# Mutating a minibinder against a Comamonadaceae transmembrane protein

The target was a transmembrane protein from Comamonadaceae, or possibly one domain of it: MRRRNSSSAGVAVLAALAACSPVFNWRDVPLGDGLLALLPCKPDRAQRDVDLAGRTVSLEMAGCAAGDATFAVARMDGGSSPAEAQQRMEAWRASARAPWRARGQVQETPGRVPGAAQVPASVDLVADGDTGSSTGVQQASMRWFARADGAGRYTLYQATVLGRPSDAQALETFWEGLRLR

The starting binder had 73 residues: MKKYYRVVFDLRFLDVTKEKLEELVDFFDEEDVDVEVDIRQEGNKIYLDIYSDNEDEASKVRFVVLMFAVLLQ

Backbone model:
């Protein structure tokens, strides 16, 4: 992958063929052994080591763009105790919130994902920078939740929608499609 | 190469810089993908244009850069 220093925006118009593609084509997408997500398109996947509060963690992601929004799920190791999982989740939420300016509203509410661990608690967050112009990543809806396995090991998840989907039902479909297993 | 995607970062809402986006693109230069990225700032917007001969590679780069720009410092 190379960086280009400059270019004019090229416009490719494929008007006649666009009408044949569904905007949302929902399918099950596994993320590790513990989560089955519902995504509206063929997923892209990535895994990278990242620094989180002075700890290197492996972040695995799956997601795709549809209807003017990006839908994604991510996971990382949450450690082997409720206290460790809580600390890592708090660091993750802080890191994910940090890029969002407080120009609009940032609202946190208790989240609810069936089967999720009670510690750390599930949290929903909406960052909305509404200026009356809708392009790109002007809104984020995020949900954090955790799974504890039978050995007391934790996995942490973030589910994210960036932008405003062209079909408002898409948010509910995505949230209701998150299944811990 | 064809331009497959444009991502627009509105700096009124996101605390991201052109330099950070350049670092993210350079971080993934080690990937075995043939993708070129143009990053330019005009006022309060940063435009990230993604070019490739392969739409799947362009889509992956778009996904990774976007998510790291908005999920993690």
């Amino acid at each position: 992958m190379r960086r280009r220093n400059s270019s004019s925006a090229g416009v490719a118009v494929l008007a006649a063929l666009a009408a044949c593609s569904p905007v949302f084509n929902w399918r099950d997408v596994p993320l590790g052994d513990g989560l089955l997500a519902l995504l509206p398109c063929k997923p892209d996947r990535a895994q990278r080591d990242v620094d989180l509060a002075g700890r290197t963690v492996s972040l695995e992601m799956a997601g795709c763009a549809a209807g003017d929004a990006t839908f994604a799920v991510a996971r990382m190791d949450g450690g082997s105790s409720p206290a460790e999982a809580q600390q890592r989740m708090e660091a993750w939420r802080a890191s994910a919130r940090a890029p969002w300016r407080a120009r609009g509203q940032v609202q946190e509410t208790p989240g609810r994902v069936p089967g999720a661990a009670q510690v750390p608690a599930s949290v929903d967050l909406v960052a909305d920078g509404d200026t009356g112009s809708s392009t790109g990543v002007q809104q984020a809806s995020m949900r954090w939740f955790a799974r504890a396995d039978g050995a007391g090991r934790y996995t942490l998840y973030q589910a994210t929608v960036l932008g405003r989907p062209s079909d408002a039902q898409a948010l509910e479909t995505f949230w209701e499609g998150l299944r811990l297993r | 190469m064809k331009k497959y995607y444009r991502v627009v970062f509105d700096l009124r809402f996101l605390d991201v810089t052109k330099e950070k986006l350049e670092e993210l693109v350079d971080f993934f230069d080690e990937e075995d993908v043939d993708v070129e990225v143009d990053i330019r700032q005009e006022g309060n917007k940063i435009y990230l244009d993604i070019y490739s001969d392969n739409e799947d590679e362009a889509s992956k780069v778009r996904f990774v850069v976007l998510m790291f720009a908005v999920l993690l410092q």

The site centred on a stretch of target strands carrying Val50, Leu59, Met61, Ala72 and Leu162, with the charged Lys42, Asp44 and Arg48 alongside. The binder's second helix lay across this surface. Binder loop 11–15 ran beside target loop Pro99–Arg101, and the binder's second strand paired with the target's N-terminus.

All structures and binding effects here were computed from modelled interfaces, and none was measured. Each design was compared with its parent, the best design up to that point.

## Design 1: Glu36→Asp, Phe63→Trp

Binder Glu36, on the second strand, formed salt bridges with target Arg2 and Arg4. Phe63, on the second helix, lay against target Asp44, Met61, Ala62, Gly63 and Ala72.

With these mutations, binding was predicted to weaken, and the parent stayed. Asp36 made no lasting contact, while Trp63 spread onto target Cys64 and Thr70. The shorter acid or the bulkier ring could have been responsible.

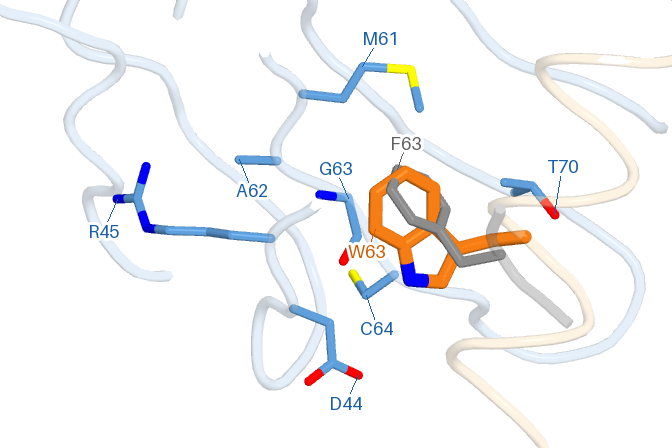
Phe63→Trp near target Asp44, Met61, Cys64 and Thr70, with the old side chain gray, the new one orange and target residues blue. Dashes in these pictures mark polar contacts in a single prediction; the text goes by what most predictions agree on, which may be fewer bonds.

## Design 2: Val37→Gln, Met67→Lys

Binder Val37 touched target Met1 and shared backbone hydrogen bonds with target Arg2 and Arg4. Met67, on the second helix, rested on target Met61 and Ala72.

Carrying this pair, the design was probably a far weaker binder than its parent, and it was dropped. It could not be placed on the target with any confidence. Burying a lysine's charge in a nonpolar patch was a plausible cause, although Gln37 may have contributed.

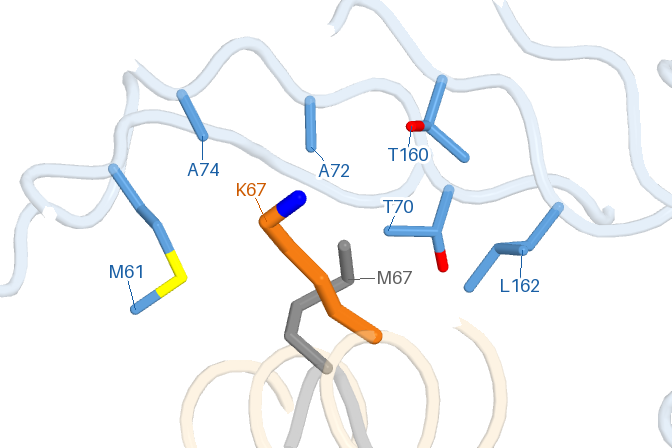
Met67→Lys among target Met61, Ala72, Thr160 and Leu162.

## Design 3: Phe13→Gly, Glu36→Ser

Binder loop residue Phe13 contacted target Gly129 and Gln138, and its backbone hydrogen-bonded to that of target Arg101. Glu36 bridged to the target's N-terminal arginines.

Predicted affinity was about unchanged, so the parent remained. Gly13 only grazed the target and Ser36 lost the salt bridges, while binder Asp10 and Arg12 reached target Thr131. Neither old side chain appeared essential, though these new contacts may have compensated.

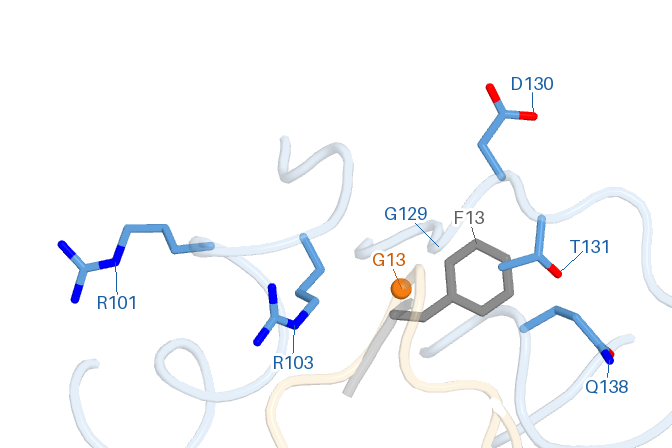
Phe13→Gly near target Arg101, Gly129, Thr131 and Gln138.

## Design 4: Val7→Ile, Val70→Ser, Gln73→Asn

Binder Val7, on the first strand, had no regular target contact. Val70, late in the second helix, touched target Trp100 and Leu162. The terminal Gln73 hydrogen-bonded to target Ser95 and lay against target Ala98.

These mutations were expected to loosen binding and were not kept. Ile7 stayed clear of the target, Ser70 made a backbone hydrogen bond with target Trp100, and Asn73 moved to target Pro99. The binder shifted and lost its backbone bonds from residues 11 and 13 to target Arg101, which may explain the decline.

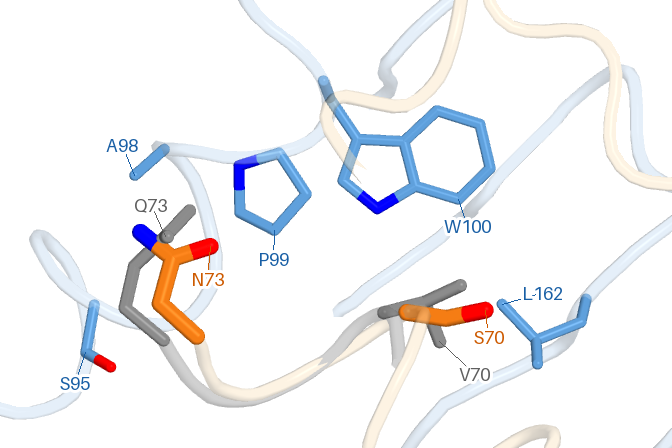
Val70→Ser and Gln73→Asn near target Ser95, Pro99, Trp100 and Leu162.

## Design 5: Asp10→Ile, Val64→Trp, Leu71→Tyr

Binder Asp10, on the first strand, brushed target Gln138. On the second helix, Val64 brushed target Ala46, and Leu71 shared a backbone hydrogen bond with target Ala96.

This design was probably a weaker binder than the parent, which was retained. Ile10 made no steady contact. Trp64 reached target Ala46 and Arg48, and Tyr71 settled against target Met61, Ala74, Gln158 and Thr160, hydrogen-bonding to the last. However, binder Phe28 and Glu31 lost target Arg48, so the added bulk may have displaced useful contacts.

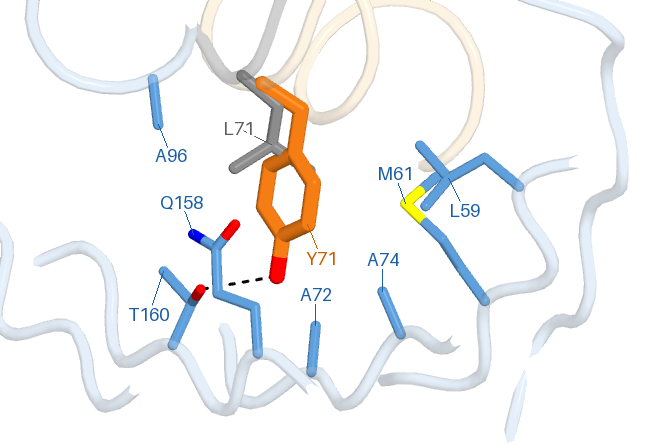
Leu71→Tyr among target Met61, Ala74, Gln158 and Thr160.

## Design 6: Phe28→Leu, Glu31→Thr, Phe68→Asn

On the binder's first helix, Phe28 leaned on target Arg48 and Glu31 formed a salt bridge with it. Phe68, on the second helix, covered target Arg48, Val50 and Met61.

Computed affinity fell, and the mutations were discarded. Leu28 and Thr31 no longer engaged the target. Asn68 hydrogen-bonded to target Arg48 but left Val50 and Met61, and a small amide was probably a poor replacement for a ring on that nonpolar surface.

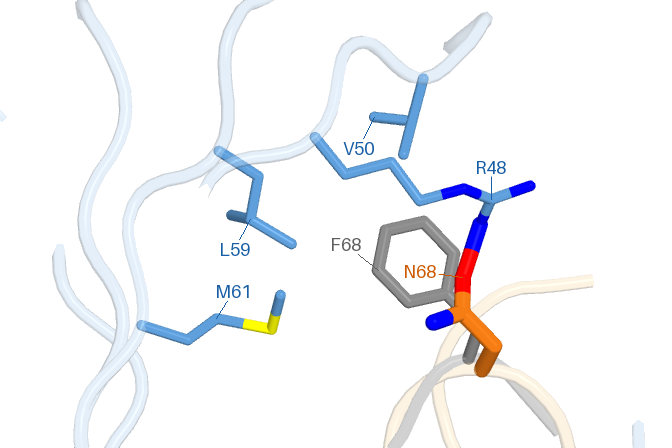
Phe68→Asn beside target Arg48, Val50, Leu59 and Met61.

## Design 7: Phe28→Met, Leu66→Phe, Phe68→Asn

Binder Phe28 and Phe68 both flanked target Arg48. Leu66, on the second helix, contacted target Thr70, Val137 and Leu162.

Binding was predicted to weaken greatly, and the parent stood. Met28 lost contact, Asn68 again held only target Arg48, and Phe66 kept the leucine's partners. Designs 6 and 7 together suggested that the rings at 28 and 68 mattered, without separating them. The contacts did not clearly explain the larger drop here.

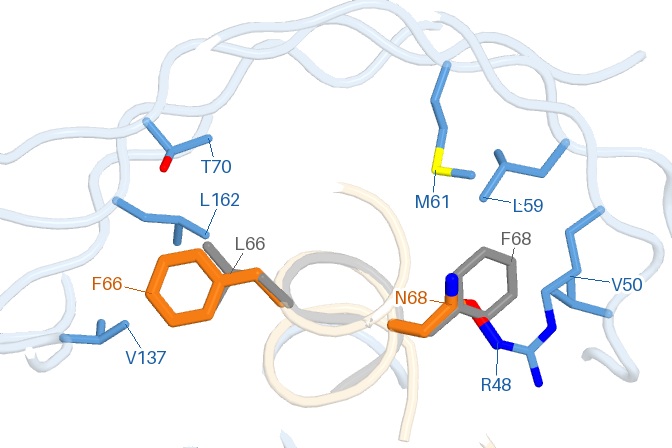
Leu66→Phe and Phe68→Asn with target Arg48, Met61, Thr70, Val137 and Leu162.

## Design 8: Leu11→Tyr, Asp29→Asn, Lys45→Ile

Binder loop residue Leu11 made a backbone hydrogen bond with target Arg101. Asp29, on the first helix, hydrogen-bonded to the backbone of target Met1. Lys45, on the third strand, had no stable partner.

The design probably bound about as well as its parent and did not replace it. Tyr11 kept the backbone bond and added packing and a hydrogen bond with target Arg101, while Asn29 and Ile45 made no lasting contact. The gain and loss may have cancelled, or both may have mattered little.

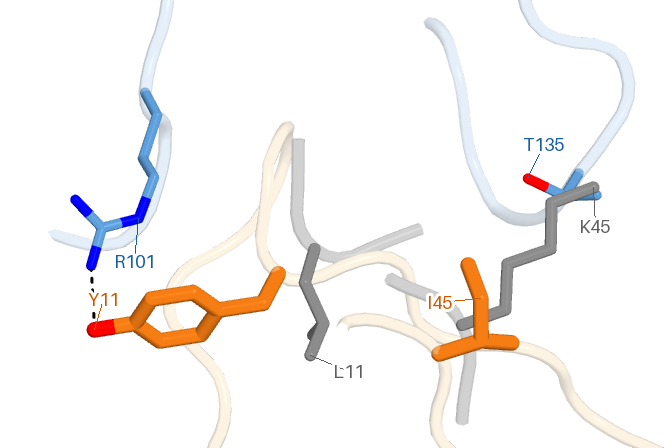
Leu11→Tyr and Lys45→Ile with target Arg101 and Thr135.

## Design 9: Asp15→Lys, Leu72→Phe

Binder loop residue Asp15 shared a backbone hydrogen bond with target Pro99 and formed a salt bridge with target Arg101. Leu72, just past the second helix, touched target Val50.

Predicted affinity improved, and this design became the parent. The binder shifted, with Phe72 now against target Leu59 and Trp92. Lys15 gave up the salt bridge but kept the Pro99 bond and added one to the backbone of target Ala98. The ring's reach into a hydrophobic patch was a likely benefit, though the two mutations were not separated.

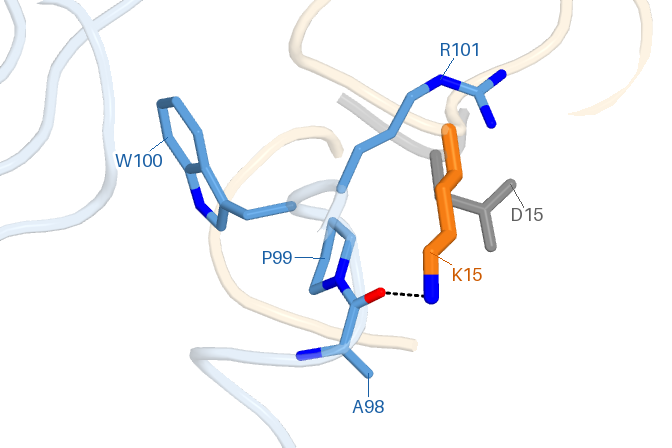
Asp15→Lys beside target Ala98, Pro99, Trp100 and Arg101.

## Design 10: Leu14→Trp, Asp56→Glu, Leu66→Met

In the new parent, binder loop residue Leu14 touched target Trp100 and Val137 and made a backbone hydrogen bond with target Arg101. On the second helix, Asp56 bridged to target Lys42, and Leu66 contacted target Thr70 and Leu162.

These mutations were expected to weaken binding sharply and were set aside. Trp14 lay against target Pro99 and Thr131, Glu56 lost the salt bridge, and Met66 only skimmed the surface. The binder moved, and residues 11 and 13 lost their backbone bonds to target Arg101. The tryptophan may have been too large for the loop's position.

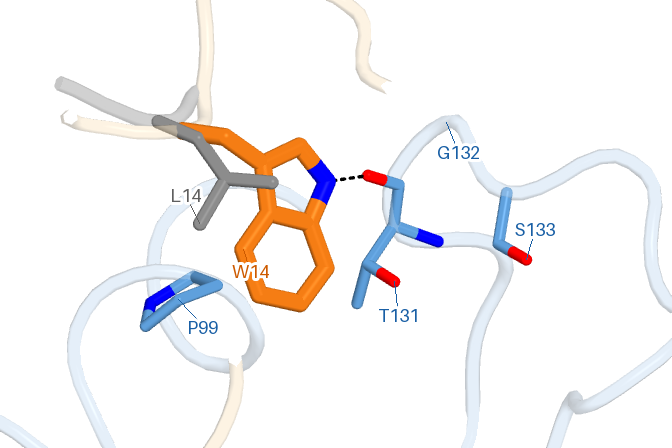
Leu14→Trp near target Pro99, Thr131 and Ser133, with the old binder superimposed on the new pose.

## Design 11: Ser59→Gln, Val70→Trp, Phe72→Thr

Binder Ser59, on the second helix, hydrogen-bonded to target Asp44. Val70 contacted target Trp100 and Leu162, and Phe72 lay on target Leu59 and Trp92.

The result was probably a much weaker binder, so Design 9 remained the parent. Gln59 scarcely reached target Asp44, and Thr72 lost contact. Trp70 extended to target Pro99 and Thr131, while the binder shifted and again lost backbone bonds to target Arg101. Crowding at 70 and lost packing at 72 were both plausible causes.

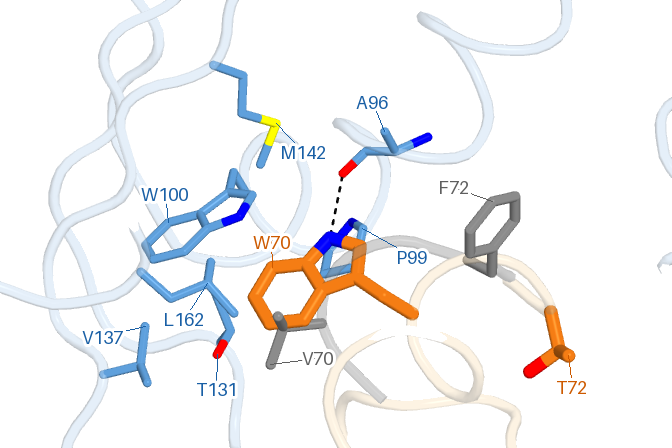
Val70→Trp and Phe72→Thr near target Pro99, Trp100, Thr131 and Leu162.

## Design 12: Phe72→Leu, Gln73→Asn

At the binder's C-terminus, Phe72 contacted target Leu59 and Trp92, and Gln73 rested on target Ala98.

Computed affinity declined, and neither mutation was carried forward. Leu72 kept target Leu59 but lost Trp92. Asn73 exchanged the Ala98 contact for a backbone hydrogen bond with target Ser95. This supported a role for the ring at 72, although Asn73 had also appeared in Design 4, another predicted loss.

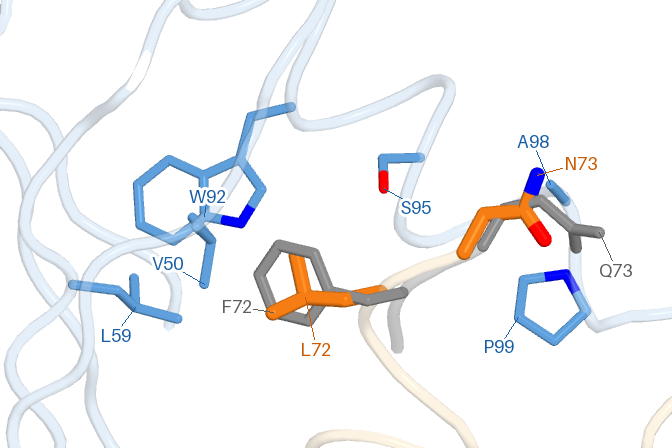
Phe72→Leu and Gln73→Asn near target Leu59, Trp92, Ser95 and Ala98.

## Design 13: Phe13→Ile, Val70→Ser, Leu71→Thr

Binder Phe13 touched target Gln138 and paired with the backbone of target Arg101. Val70 contacted target Trp100 and Leu162. Leu71 touched target Thr160 and shared a backbone bond with target Ala96.

Binding was predicted to strengthen, making this the new parent. Ile13 kept its contacts and added target Trp100, Gly129 and Thr131. Ser70 retained a backbone bond with target Trp100, Thr71 met target Met142, and binder Met67 gained target Thr160 and Leu162. Smaller side chains may have let the loop and helix sit closer. Since Ser70 also appeared in Design 4, its effect may have depended on the accompanying residues.

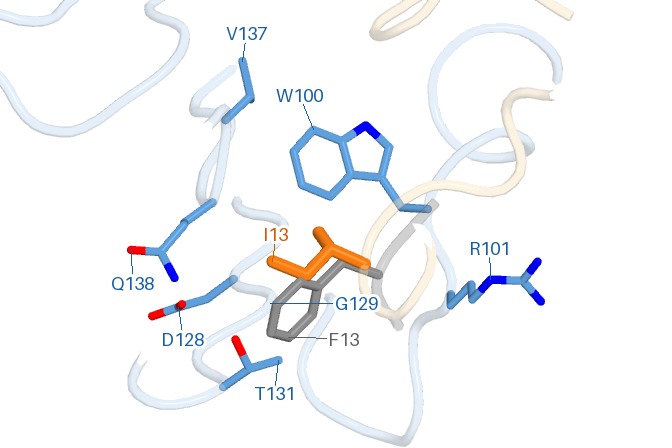
Phe13→Ile among target Trp100, Arg101, Gly129, Thr131 and Gln138.

## Design 14: Arg6→Thr, Lys15→Asp, Glu36→Lys

Binder Arg6, on the first strand, grazed target Val11 and Val13. Lys15 hydrogen-bonded to the backbone of target Ala98 and Pro99, and Glu36 bridged to target Arg2.

This design probably bound much like its parent, which was kept. Thr6 and Lys36 had no steady partners. Asp15 lost the Ala98 bond, kept the Pro99 bond and restored the salt bridge with target Arg101. Either charge seemed acceptable at 15, pointing tentatively to Phe72 as the source of the gain in Design 9.

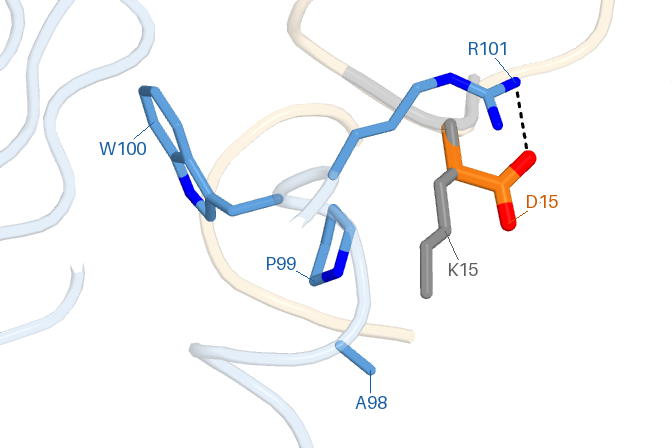
Lys15→Asp beside target Ala98, Pro99 and Arg101.

## Design 15: Val8→Thr, Val37→Asp

Binder Val8, on the first strand, touched target Gly136. Val37 paired through its backbone with target Arg2 and Arg4.

Predicted affinity held about level, and the parent was unchanged. Thr8 made only faint contact. Asp37 preserved the strand pairing, touched target Met1 and formed a salt bridge with target Arg3, for no evident net gain. This tolerance of a polar residue at 37 made Lys67 the likelier problem in Design 2.

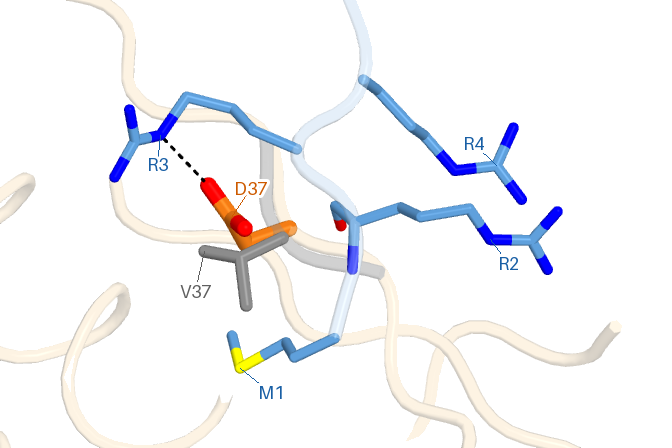
Val37→Asp alongside target Met1, Arg2, Arg3 and Arg4.

## Design 16: Leu14→Gln, Glu36→Pro

Binder Leu14 lay against target Pro99 and Trp100, and Glu36 bridged to target Arg2.

With these mutations, binding was expected to weaken, and they were not adopted. Gln14 kept only target Trp100, Pro36 made no lasting contact, and binder Glu31 lost its bridge to target Arg48. Because serine and lysine had been tolerated at 36, the likelier causes were poorer nonpolar packing at 14 or a proline distorting the strand.

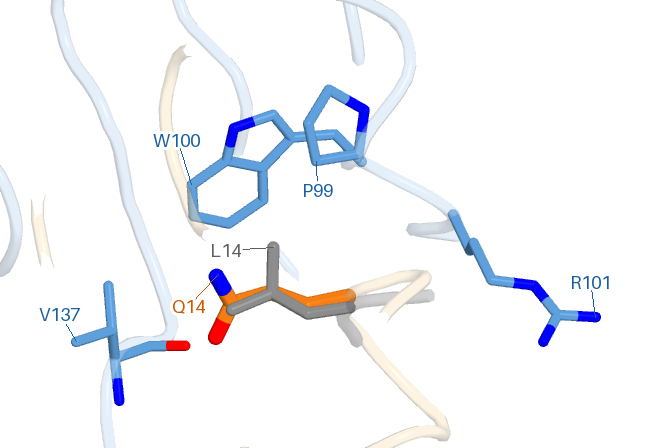
Leu14→Gln near target Pro99, Trp100 and Arg101.

## The final design

The best overall was Design 13, carrying Phe13→Ile, Asp15→Lys, Val70→Ser, Leu71→Thr and Leu72→Phe. Its interface was modelled with confidence, and it was predicted to bind far better than the starting design.

Its sequence was: MKKYYRVVFDLRILKVTKEKLEELVDFFDEEDVDVEVDIRQEGNKIYLDIYSDNEDEASKVRFVVLMFASTFQ

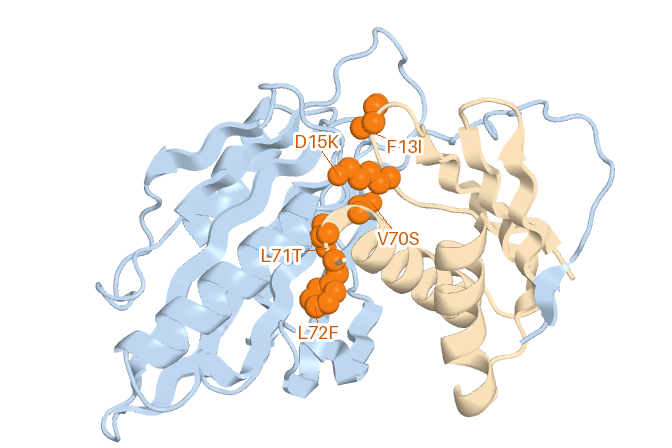
The whole final complex, with the target pale blue, the binder pale orange and side chains that differ from the start as orange spheres.

## What this target wants from a binder

Because mutations came in groups, preferences at single positions remained inferences. The predictions favored a hydrophobic face on the binder's second helix, with Phe63, Leu66, Met67 and Phe68 covering the target surface around Met61, Ala72 and Leu162. They also favored an aromatic ring at binder position 72, reaching target Leu59 and Trp92. Small polar residues at binder 70 and 71 did well in combination with Ile13.

In the binder loop, the predictions favored medium-sized aliphatic residues at 13 and 14, with the backbone bonded to target Pro99 and Arg101. Binder Asp56 and Ser59 supplied short polar partners for target Lys42 and Asp44. The binder's second strand paired with the target's N-terminus through its backbone, and side-chain charge at 36 and 37, as at loop position 15, seemed to matter little.

The predictions disfavored designs with charged or polar residues at binder 67 or 68, proline at 36, asparagine at 73, tryptophan at 14, 63, 64 or 70, or tyrosine at 71. Larger side chains often touched more of the target, yet the favored designs were those that added packing while keeping the binder loop anchored to target Arg101.